Nanobody mutations against a nucleoside diphosphate kinase regulator

The target is a nucleoside diphosphate kinase regulator from Verrucomicrobiota.

Target sequence: MNAADHMELSCVIAALGRLTERGRTELAALRTELERAEIVAPDEVPSDVITMNSRAELVDLDSNERMEFTLVFPREADIEEGRISVLAPLGTAMLGYHVGDEFEWVVPYGRRRLRVAAVRFQPEAALRAAA

Starting nanobody, numbered sequentially along the chain: EVQLVESGGGLVEAGGSLRLSCVASGLTFRSYDLAWFRQVPGQEREFVSHIQRFFNPTYYADSVKGRFTISRDNAKNAMYLQMNELKPDDTAVYYCAATRSDGPSYTDPEDVDFWGQGTQVTVSS

A model of the two together, with the target as the first chain:
């Protein structure tokens, strides 16, 4: 995760936590992920990692169904356009994984195992290519 | 204007089957978690089944597990409930429900954003 995105997510968490008790509870998982995150220079971010504004394809390991999402900040969310908020449970769960990694998405009656099949677009990699 | 319209209810003998349908207008089911609830007069609405919008995971109340199957067809903007091995205890008004929140509470009717008008299912012994 680059330092600018880490700071912006931290600010979003702080702002939402001040607004409501429910907001503070929903942000606990994302706060934990930020505390664990490795902060690197943007040009040192591996091109196969899901970062903010990355477009990634996920595979459900139980059904083999595939879906593509763009991971965005909350203000930019639009499920119909495939833009999922980092504050949504799935968005929080997918942040920071590499292609080929498996992770769990917690649902009310258990856990789903998902795999990162591809990172179709990563802002950090796109900036390197344009330079 | 959002409308959810259930159909397929009716009278059926115990052991029989029914297929309920719910068709939406004014919203796109692809973007919602969907559920069926049921209600006996004088009681609160009871969770029956749920299907999530991402990857279509399904969940069932213990009382219907193995007998009922929920499905969705996003192209037709529709949701279905296949009810097999019906019992008199399944008699109720069945409601289609749609929820935009992807939070953990799928069984709480208070978290539903849109309800259908209901369809009666009556199972005779």
């Amino acid at each position: 995760m680059n330092a600018a995105d880490h700071m912006e997510l931290s600010c979003v968490i702080a702002a939402l936590g001040r607004l409501t008790e429910r907001g503070r509870t929903e942000l606990a998982a994302l706060r934990t992920e930020l505390e664990r995150a490795e902060i690197v220079a943007p040009d040192e971010v591996p091109s196969d990692v899901i970062t903010m504004n990355s477009r990634a394809e996920l595979v459900d390991l139980d059904s083999n169904e595939r879906m593509e999402f763009t991971l965005v900040f909350p203000r930019e969310a639009d499920i119909e356009e495939g833009r999922i908020s980092v504050l949504a449970p799935l968005g929080t769960a997918m942040l920071g994984y590499h292609v080929g990694d498996e992770f769990e998405w917690v649902v009310p009656y258990g856990r789903r195992r998902l795999r990162v099949a591809a990172v179709r677009f990563q802002p950090e990699a796109a900036l390197r290519a344009a330079a | 204007e959002v409308q959810l319209v259930e159909s397929g209810g009716g009278l059926v003998e115990a052991g029989g089957s029914l297929r309920l349908s719910c068709v939406a207008s004014g919203l796109t089911f692809r973007s919602y978690d969907l559920a069926w609830f049921r209600q006996v007069p004088g009681q609160e609405r009871e969770f029956v089944s749920h299907i999530q919008r991402f990857f279509n995971p399904t969940y069932y109340a213990d009382s219907v597990k193995g007998r009922f199957t929920i499905s969705r067809d996003n192209a037709k903007n529709a949701m279905y409930l296949q009810m097999n091995e019906l019992k008199p205890d399944d008699t109720a008004v069945y409601y289609c429900a749609a929820t935009r929140s992807d939070g953990p509470s799928y069984t709480d009717p208070e978290d539903v954003d849109f309800w259908g008008q209901g369809t009666q299912v009556t199972v005779s012994s």

All structures and changes in binding described here are computed, not measured.

1. What does Tyr59Asp/Pro104Ile do to the starting nanobody, the first working design? Tyr59 in CDR2 rests against target Tyr109, while Pro104 in CDR3 has no consistent target contact. Prediction: The mutant binds worse and is set aside. It has no reliable modelled pose. Trading an aromatic ring for a small charged group may cost packing, but removing the proline could also unsettle CDR3.

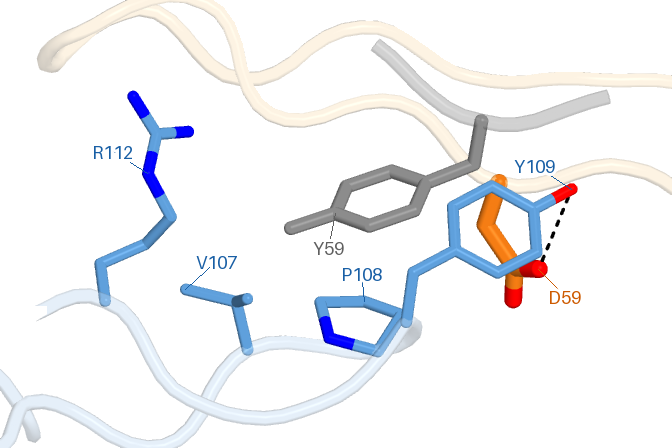
Tyr59Asp near target Val107, Pro108, Tyr109 and Arg112, with the old side chain gray, the new one orange and target residues blue. Here and below, any dashes link polar atoms that lie close in one sampled model; the text counts only contacts that most of the models share.

2. How does Asp102Ile/Tyr106Arg fare? Both positions are in CDR3, where Asp102 lies against target Pro89 and Tyr106 against target Pro108. Prediction: Affinity is lower, and the working design stays as it is. The mutant cannot be placed on the target with confidence. Charged arginine may be a poor partner for the nonpolar proline ring, though either mutation could be responsible.

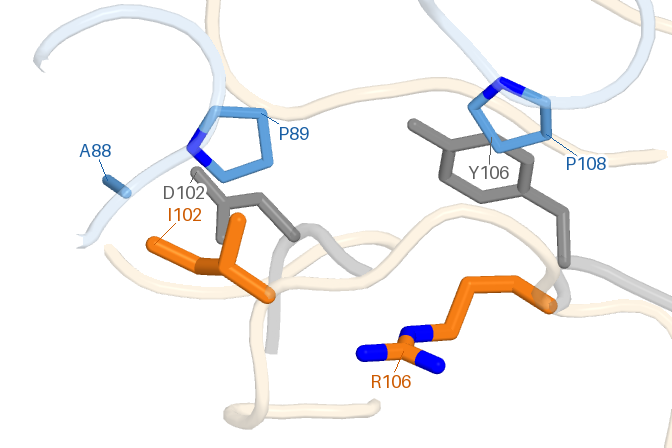
Asp102Ile/Tyr106Arg with target Ala88, Pro89 and Pro108.

3. What is the effect of Gln52Leu? This CDR2 glutamine sits against Trp105 and Val107 on a strand of the target. Prediction: Binding is stronger, and the mutant becomes the working design. Leu52 touches the same residues. Both are hydrophobic, so leucine probably suits them better than a polar amide that must give up water to lie there.

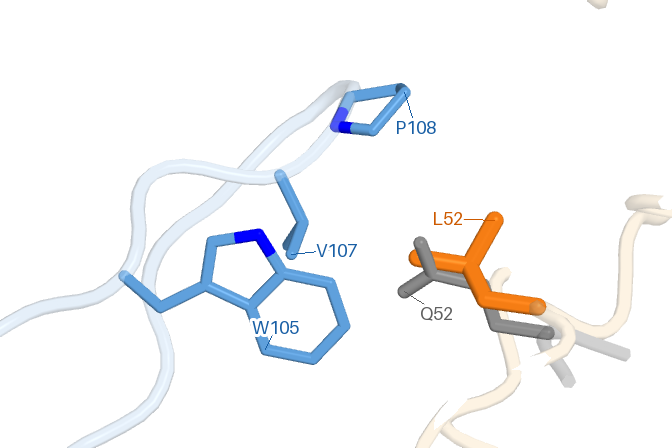
Gln52Leu beside target Trp105, Val107 and Pro108.

4. Does Asn56Asp make a difference? Asn56, in CDR2, only grazes target Glu65. Prediction: The mutation is harmless but brings no clear gain, so it is not kept. Asp56 has no lasting contact with the target. A negative charge near glutamate might repel, but this position seems too peripheral for that to matter.

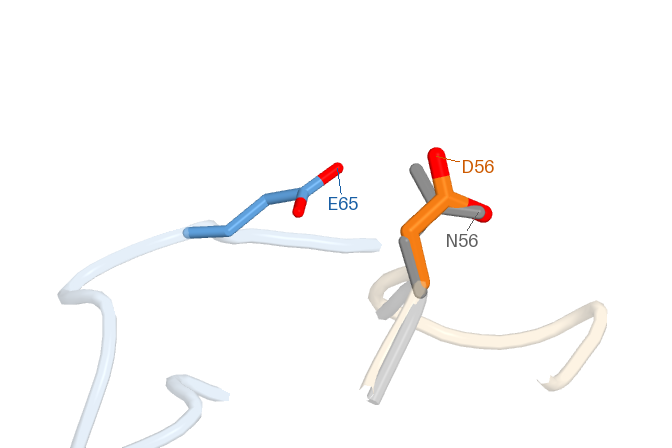
Asn56Asp near target Glu65.

5. What happens with Phe55Leu? This CDR2 phenylalanine nestles among target Leu58, Asp60, Glu65, Arg66, Met67, Phe69, Trp105 and Leu114, all on strands. Prediction: The mutation destabilizes the complex and is dropped. No dependable pose emerges. Leucine is still hydrophobic, which suggests that this site also needs the size and flat face of an aromatic ring.

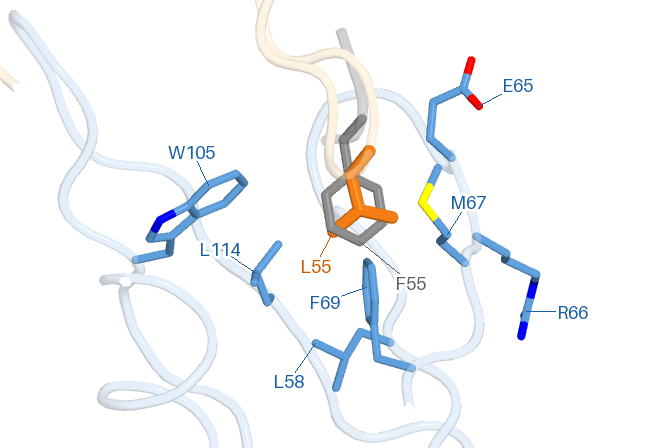
Phe55Leu among target Leu58, Glu65, Arg66, Met67, Phe69, Trp105 and Leu114.

6. What does Asp102Phe/Thr107Ile do in CDR3? In the working design, Asp102 just brushes target Ala88, and Thr107 leans on target Tyr109. Prediction: Affinity is higher, and both mutations are carried forward. Ile107 lies against target Pro108 as well as Tyr109, while Phe102 only skims Pro108. Binder Ser105 gains a backbone-to-backbone hydrogen bond with Tyr109, and binder Tyr106 loses its contact with Pro108. Better nonpolar coverage of this target loop is a plausible reason, although this mutant alone cannot divide the credit.

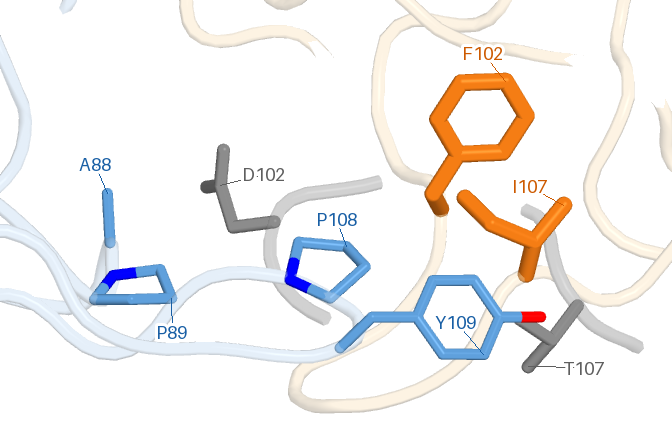
Thr107Ile and Asp102Phe with target Ala88, Pro89, Pro108 and Tyr109.

7. How does the complex respond to Pro57Gln/Ser105Phe? Pro57 in CDR2 rests on target Trp105 and Arg112, and binder Ser105 in CDR3 makes the backbone hydrogen bond to target Tyr109. Prediction: Binding is much weaker, and neither mutation is kept. The mutant has no trustworthy pose. A bulky phenylalanine might crowd the close backbone pairing, or a long polar glutamine might fit poorly against the tryptophan; the effects cannot be separated.

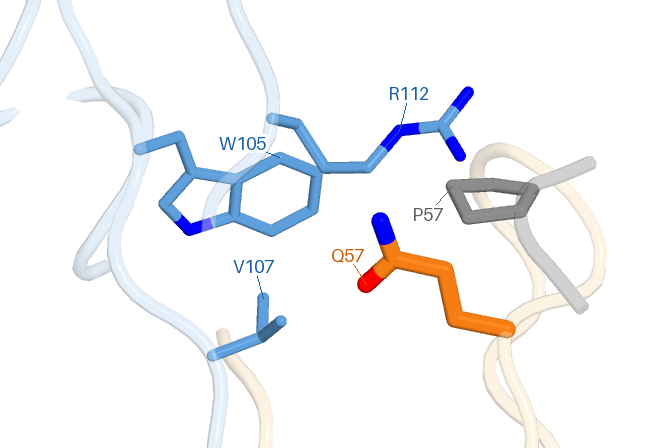
Pro57Gln near target Trp105, Val107 and Arg112.

8. What comes of Thr99Ile/Tyr106His? Both are in CDR3, where Thr99 has no regular contact with the target and Tyr106 now lies against target Tyr109. Prediction: The pair stabilizes the complex and joins the working design. Ile99 still makes no steady contact, and His106 stays against Tyr109. The new packing appears elsewhere, with binder Leu52 reaching target Pro108 and binder Phe102 settling on target Ile79 and Ala88. This suggests a small rearrangement of the binder's loops, which either mutation could cause.

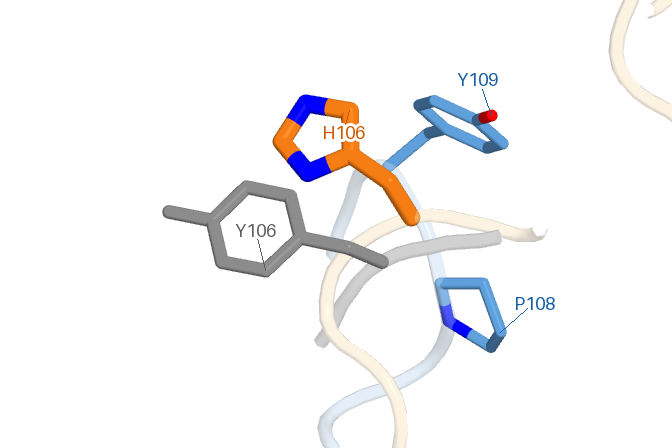
Tyr106His beside target Pro108 and Tyr109.

9. What follows from Phe55Pro? The binder's Phe55 ring still occupies the site that includes target Leu58, Met67, Phe69, Trp105 and Leu114. Prediction: The mutant binds far worse and is discarded. No convincing pose is found. Proline probably leaves even more of the site empty than leucine does, and its constrained backbone may also distort CDR2.

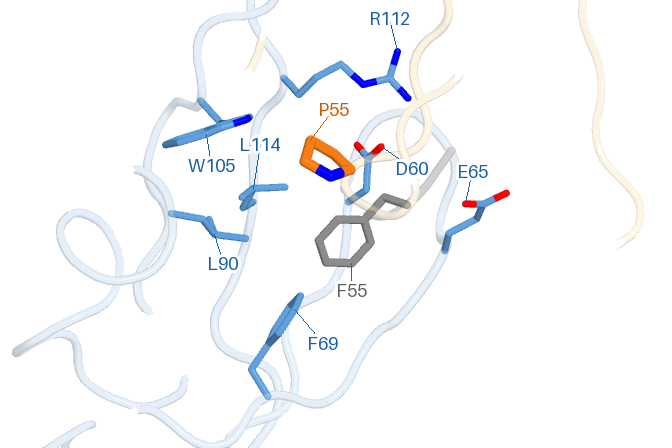
Phe55Pro with target Asp60, Glu65, Phe69, Leu90, Trp105, Arg112 and Leu114.

10. What does Ile107Thr, a return to the starting residue, do? In CDR3, Ile107 lies against target Pro108 and Tyr109 and makes a backbone hydrogen bond to Tyr109. Prediction: The reversal is harmful, so isoleucine stays. Thr107 still touches Tyr109 but loses Pro108 and the hydrogen bond, and the binder's framework residue Phe47 also loses contact with Tyr109. This single mutation shows that Ile107 contributes in the model, probably because its larger, nonpolar side chain holds the target loop more snugly.

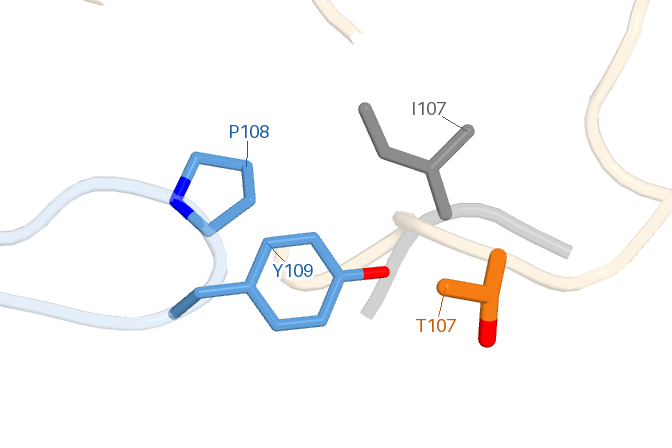
Ile107Thr beside target Pro108 and Tyr109.

11. Does Arg30Asn/Phe102Leu change anything? Arg30 in CDR1 has no stable target contact, while Phe102 in CDR3 covers target Ile79, Ala88 and Pro89. Prediction: Affinity is about the same, and the working design is unchanged. Asn30 makes no steady contact either. Leu102 keeps Ile79 and Ala88 but loses Pro89, and binder Ile107 no longer packs against target Tyr109. Position 102 does not appear to need an aromatic ring.

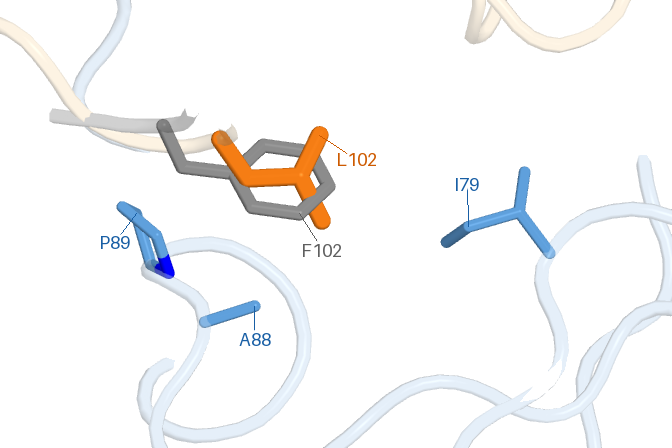
Phe102Leu with target Ile79, Ala88 and Pro89.

12. How does Phe102Asp/His106Pro compare? In CDR3, Phe102 sits on target Ile79, Ala88 and Pro89, and His106 on target Tyr109. Prediction: Binding is essentially unchanged, and the pair is not adopted. Asp102 retains only Pro89, while Pro106 still meets Tyr109. Binder Pro104 gains a contact with target Val106, and binder Ile107 loses its packing against Tyr109. Either the phenylalanine's extra contacts are worth little or changes elsewhere in the loop offset their loss.

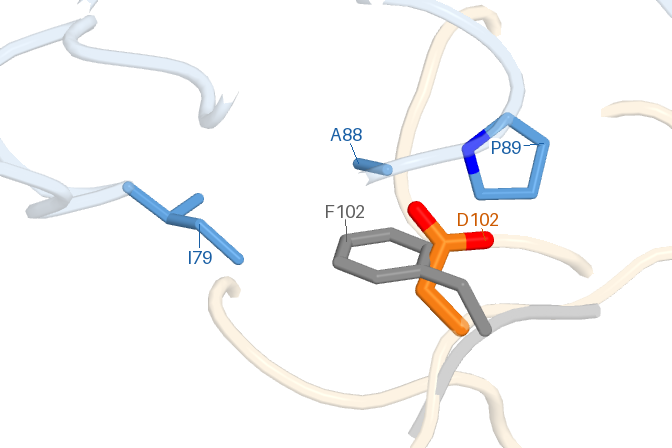
Phe102Asp with target Ile79, Ala88 and Pro89.

13. What is the result of Phe55Pro/Tyr59Trp in CDR2? Phe55 fills the site around target Met67, Phe69 and Trp105, and Tyr59 touches target Tyr109. Prediction: The complex is greatly destabilized, and both mutations are left behind. The model gives no reliable pose. Phe55Pro alone has a similarly large predicted cost, so little can be learned about Trp59 except that it does not rescue the mutant.

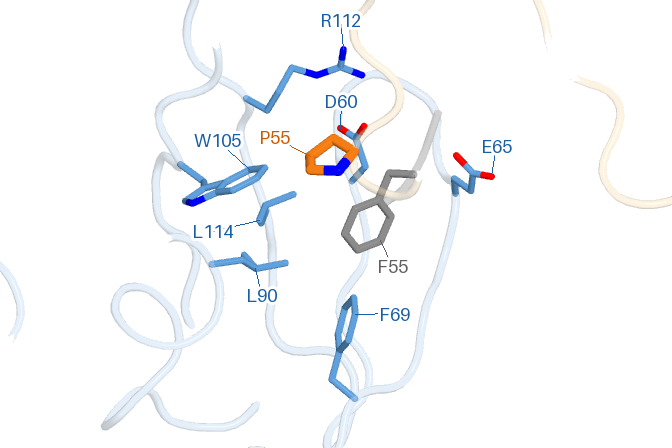
Phe55Pro among target Asp60, Glu65, Phe69, Leu90, Trp105, Arg112 and Leu114.

14. What about Phe54Met/Gly103Leu? Phe54 in CDR2 lies in a hydrophobic patch formed by target Met67, Phe69, Ile79, Ile84, Leu90 and Trp105, while Gly103 in CDR3 grazes target Pro89. Prediction: The mutant binds about equally well and does not replace the working design. Met54 keeps all those partners except Met67. Leu103 only brushes target Val107 and Pro108, and binder Phe102 loses target Ile79. Flexible, nonpolar methionine seems able to cover most of the patch in place of the ring.

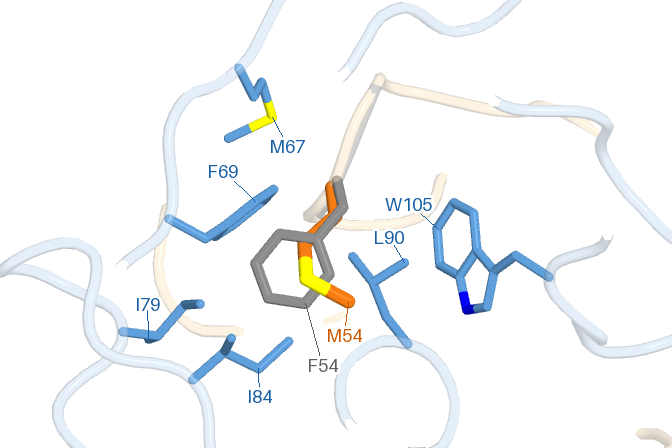
Phe54Met among target Met67, Phe69, Ile79, Ile84, Leu90 and Trp105.

15. What effect does Ser31Thr/Pro57Ser have? Ser31 in CDR1 touches target Ile79, and Pro57 in CDR2 rests on target Trp105 and Arg112. Prediction: The pair is neutral for binding and is not carried forward. Thr31 contacts target Glu80 as well as Ile79, and binder Arg30 forms a salt bridge with Glu80. Ser57 loses Trp105 and only skims Arg112. Gains in CDR1 may balance the loss in CDR2, or both may be minor.

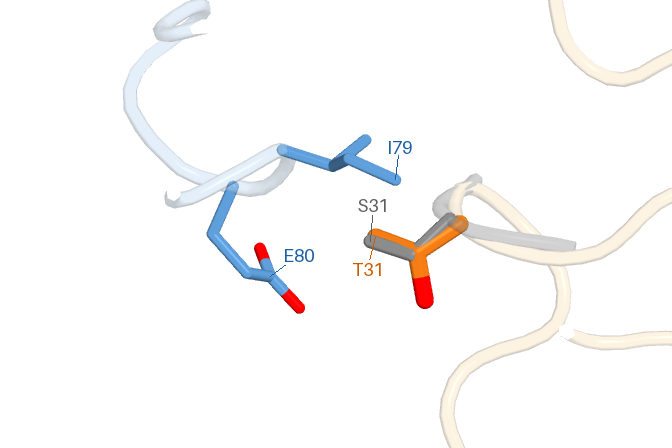
Ser31Thr near target Ile79 and Glu80.

The best design overall is mutant 8, which carries Gln52Leu/Thr99Ile/Asp102Phe/Tyr106His/Thr107Ile. Its predicted binding is far stronger than that of the starting nanobody, and its interface is modelled with confidence.

Final sequence: EVQLVESGGGLVEAGGSLRLSCVASGLTFRSYDLAWFRQVPGQEREFVSHILRFFNPTYYADSVKGRFTISRDNAKNAMYLQMNELKPDDTAVYYCAAIRSFGPSHIDPEDVDFWGQGTQVTVSS

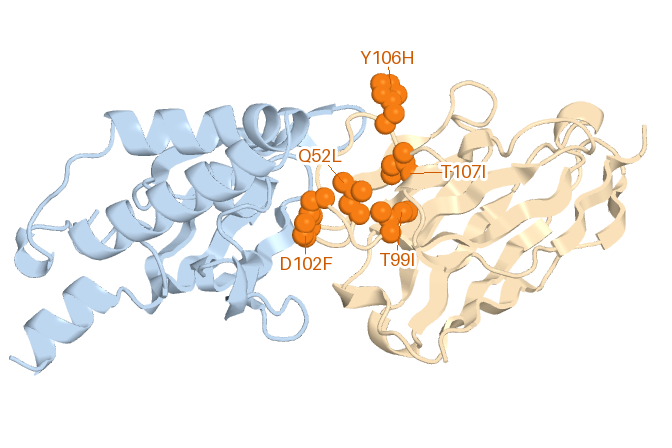
The whole final complex, with the target pale blue, the binder pale orange and the side chains that differ from the start as orange spheres.

What does this target want from a binder? The predictions favor nonpolar side chains in CDR2, covering the hydrophobic surface around target Phe69 and Trp105. Binder position 55 does best with phenylalanine, position 54 accepts a large hydrophobic residue such as phenylalanine or methionine, and position 52 prefers leucine to glutamine.

They also favor a close hold on the target's Pro108 and Tyr109 loop. Isoleucine at binder position 107 does better there than threonine, accompanied by backbone hydrogen bonds from binder Ser105 and Ile107 and by packing from binder Phe47, His50, Tyr59 and His106. Binder positions 30, 31, 56 and 102 appear more forgiving, although most were changed only in pairs.

The predictions argue against leucine or proline at position 55. They also disfavor Tyr59Asp/Pro104Ile, Asp102Ile/Tyr106Arg and especially Pro57Gln/Ser105Phe, without showing which member of each pair is responsible.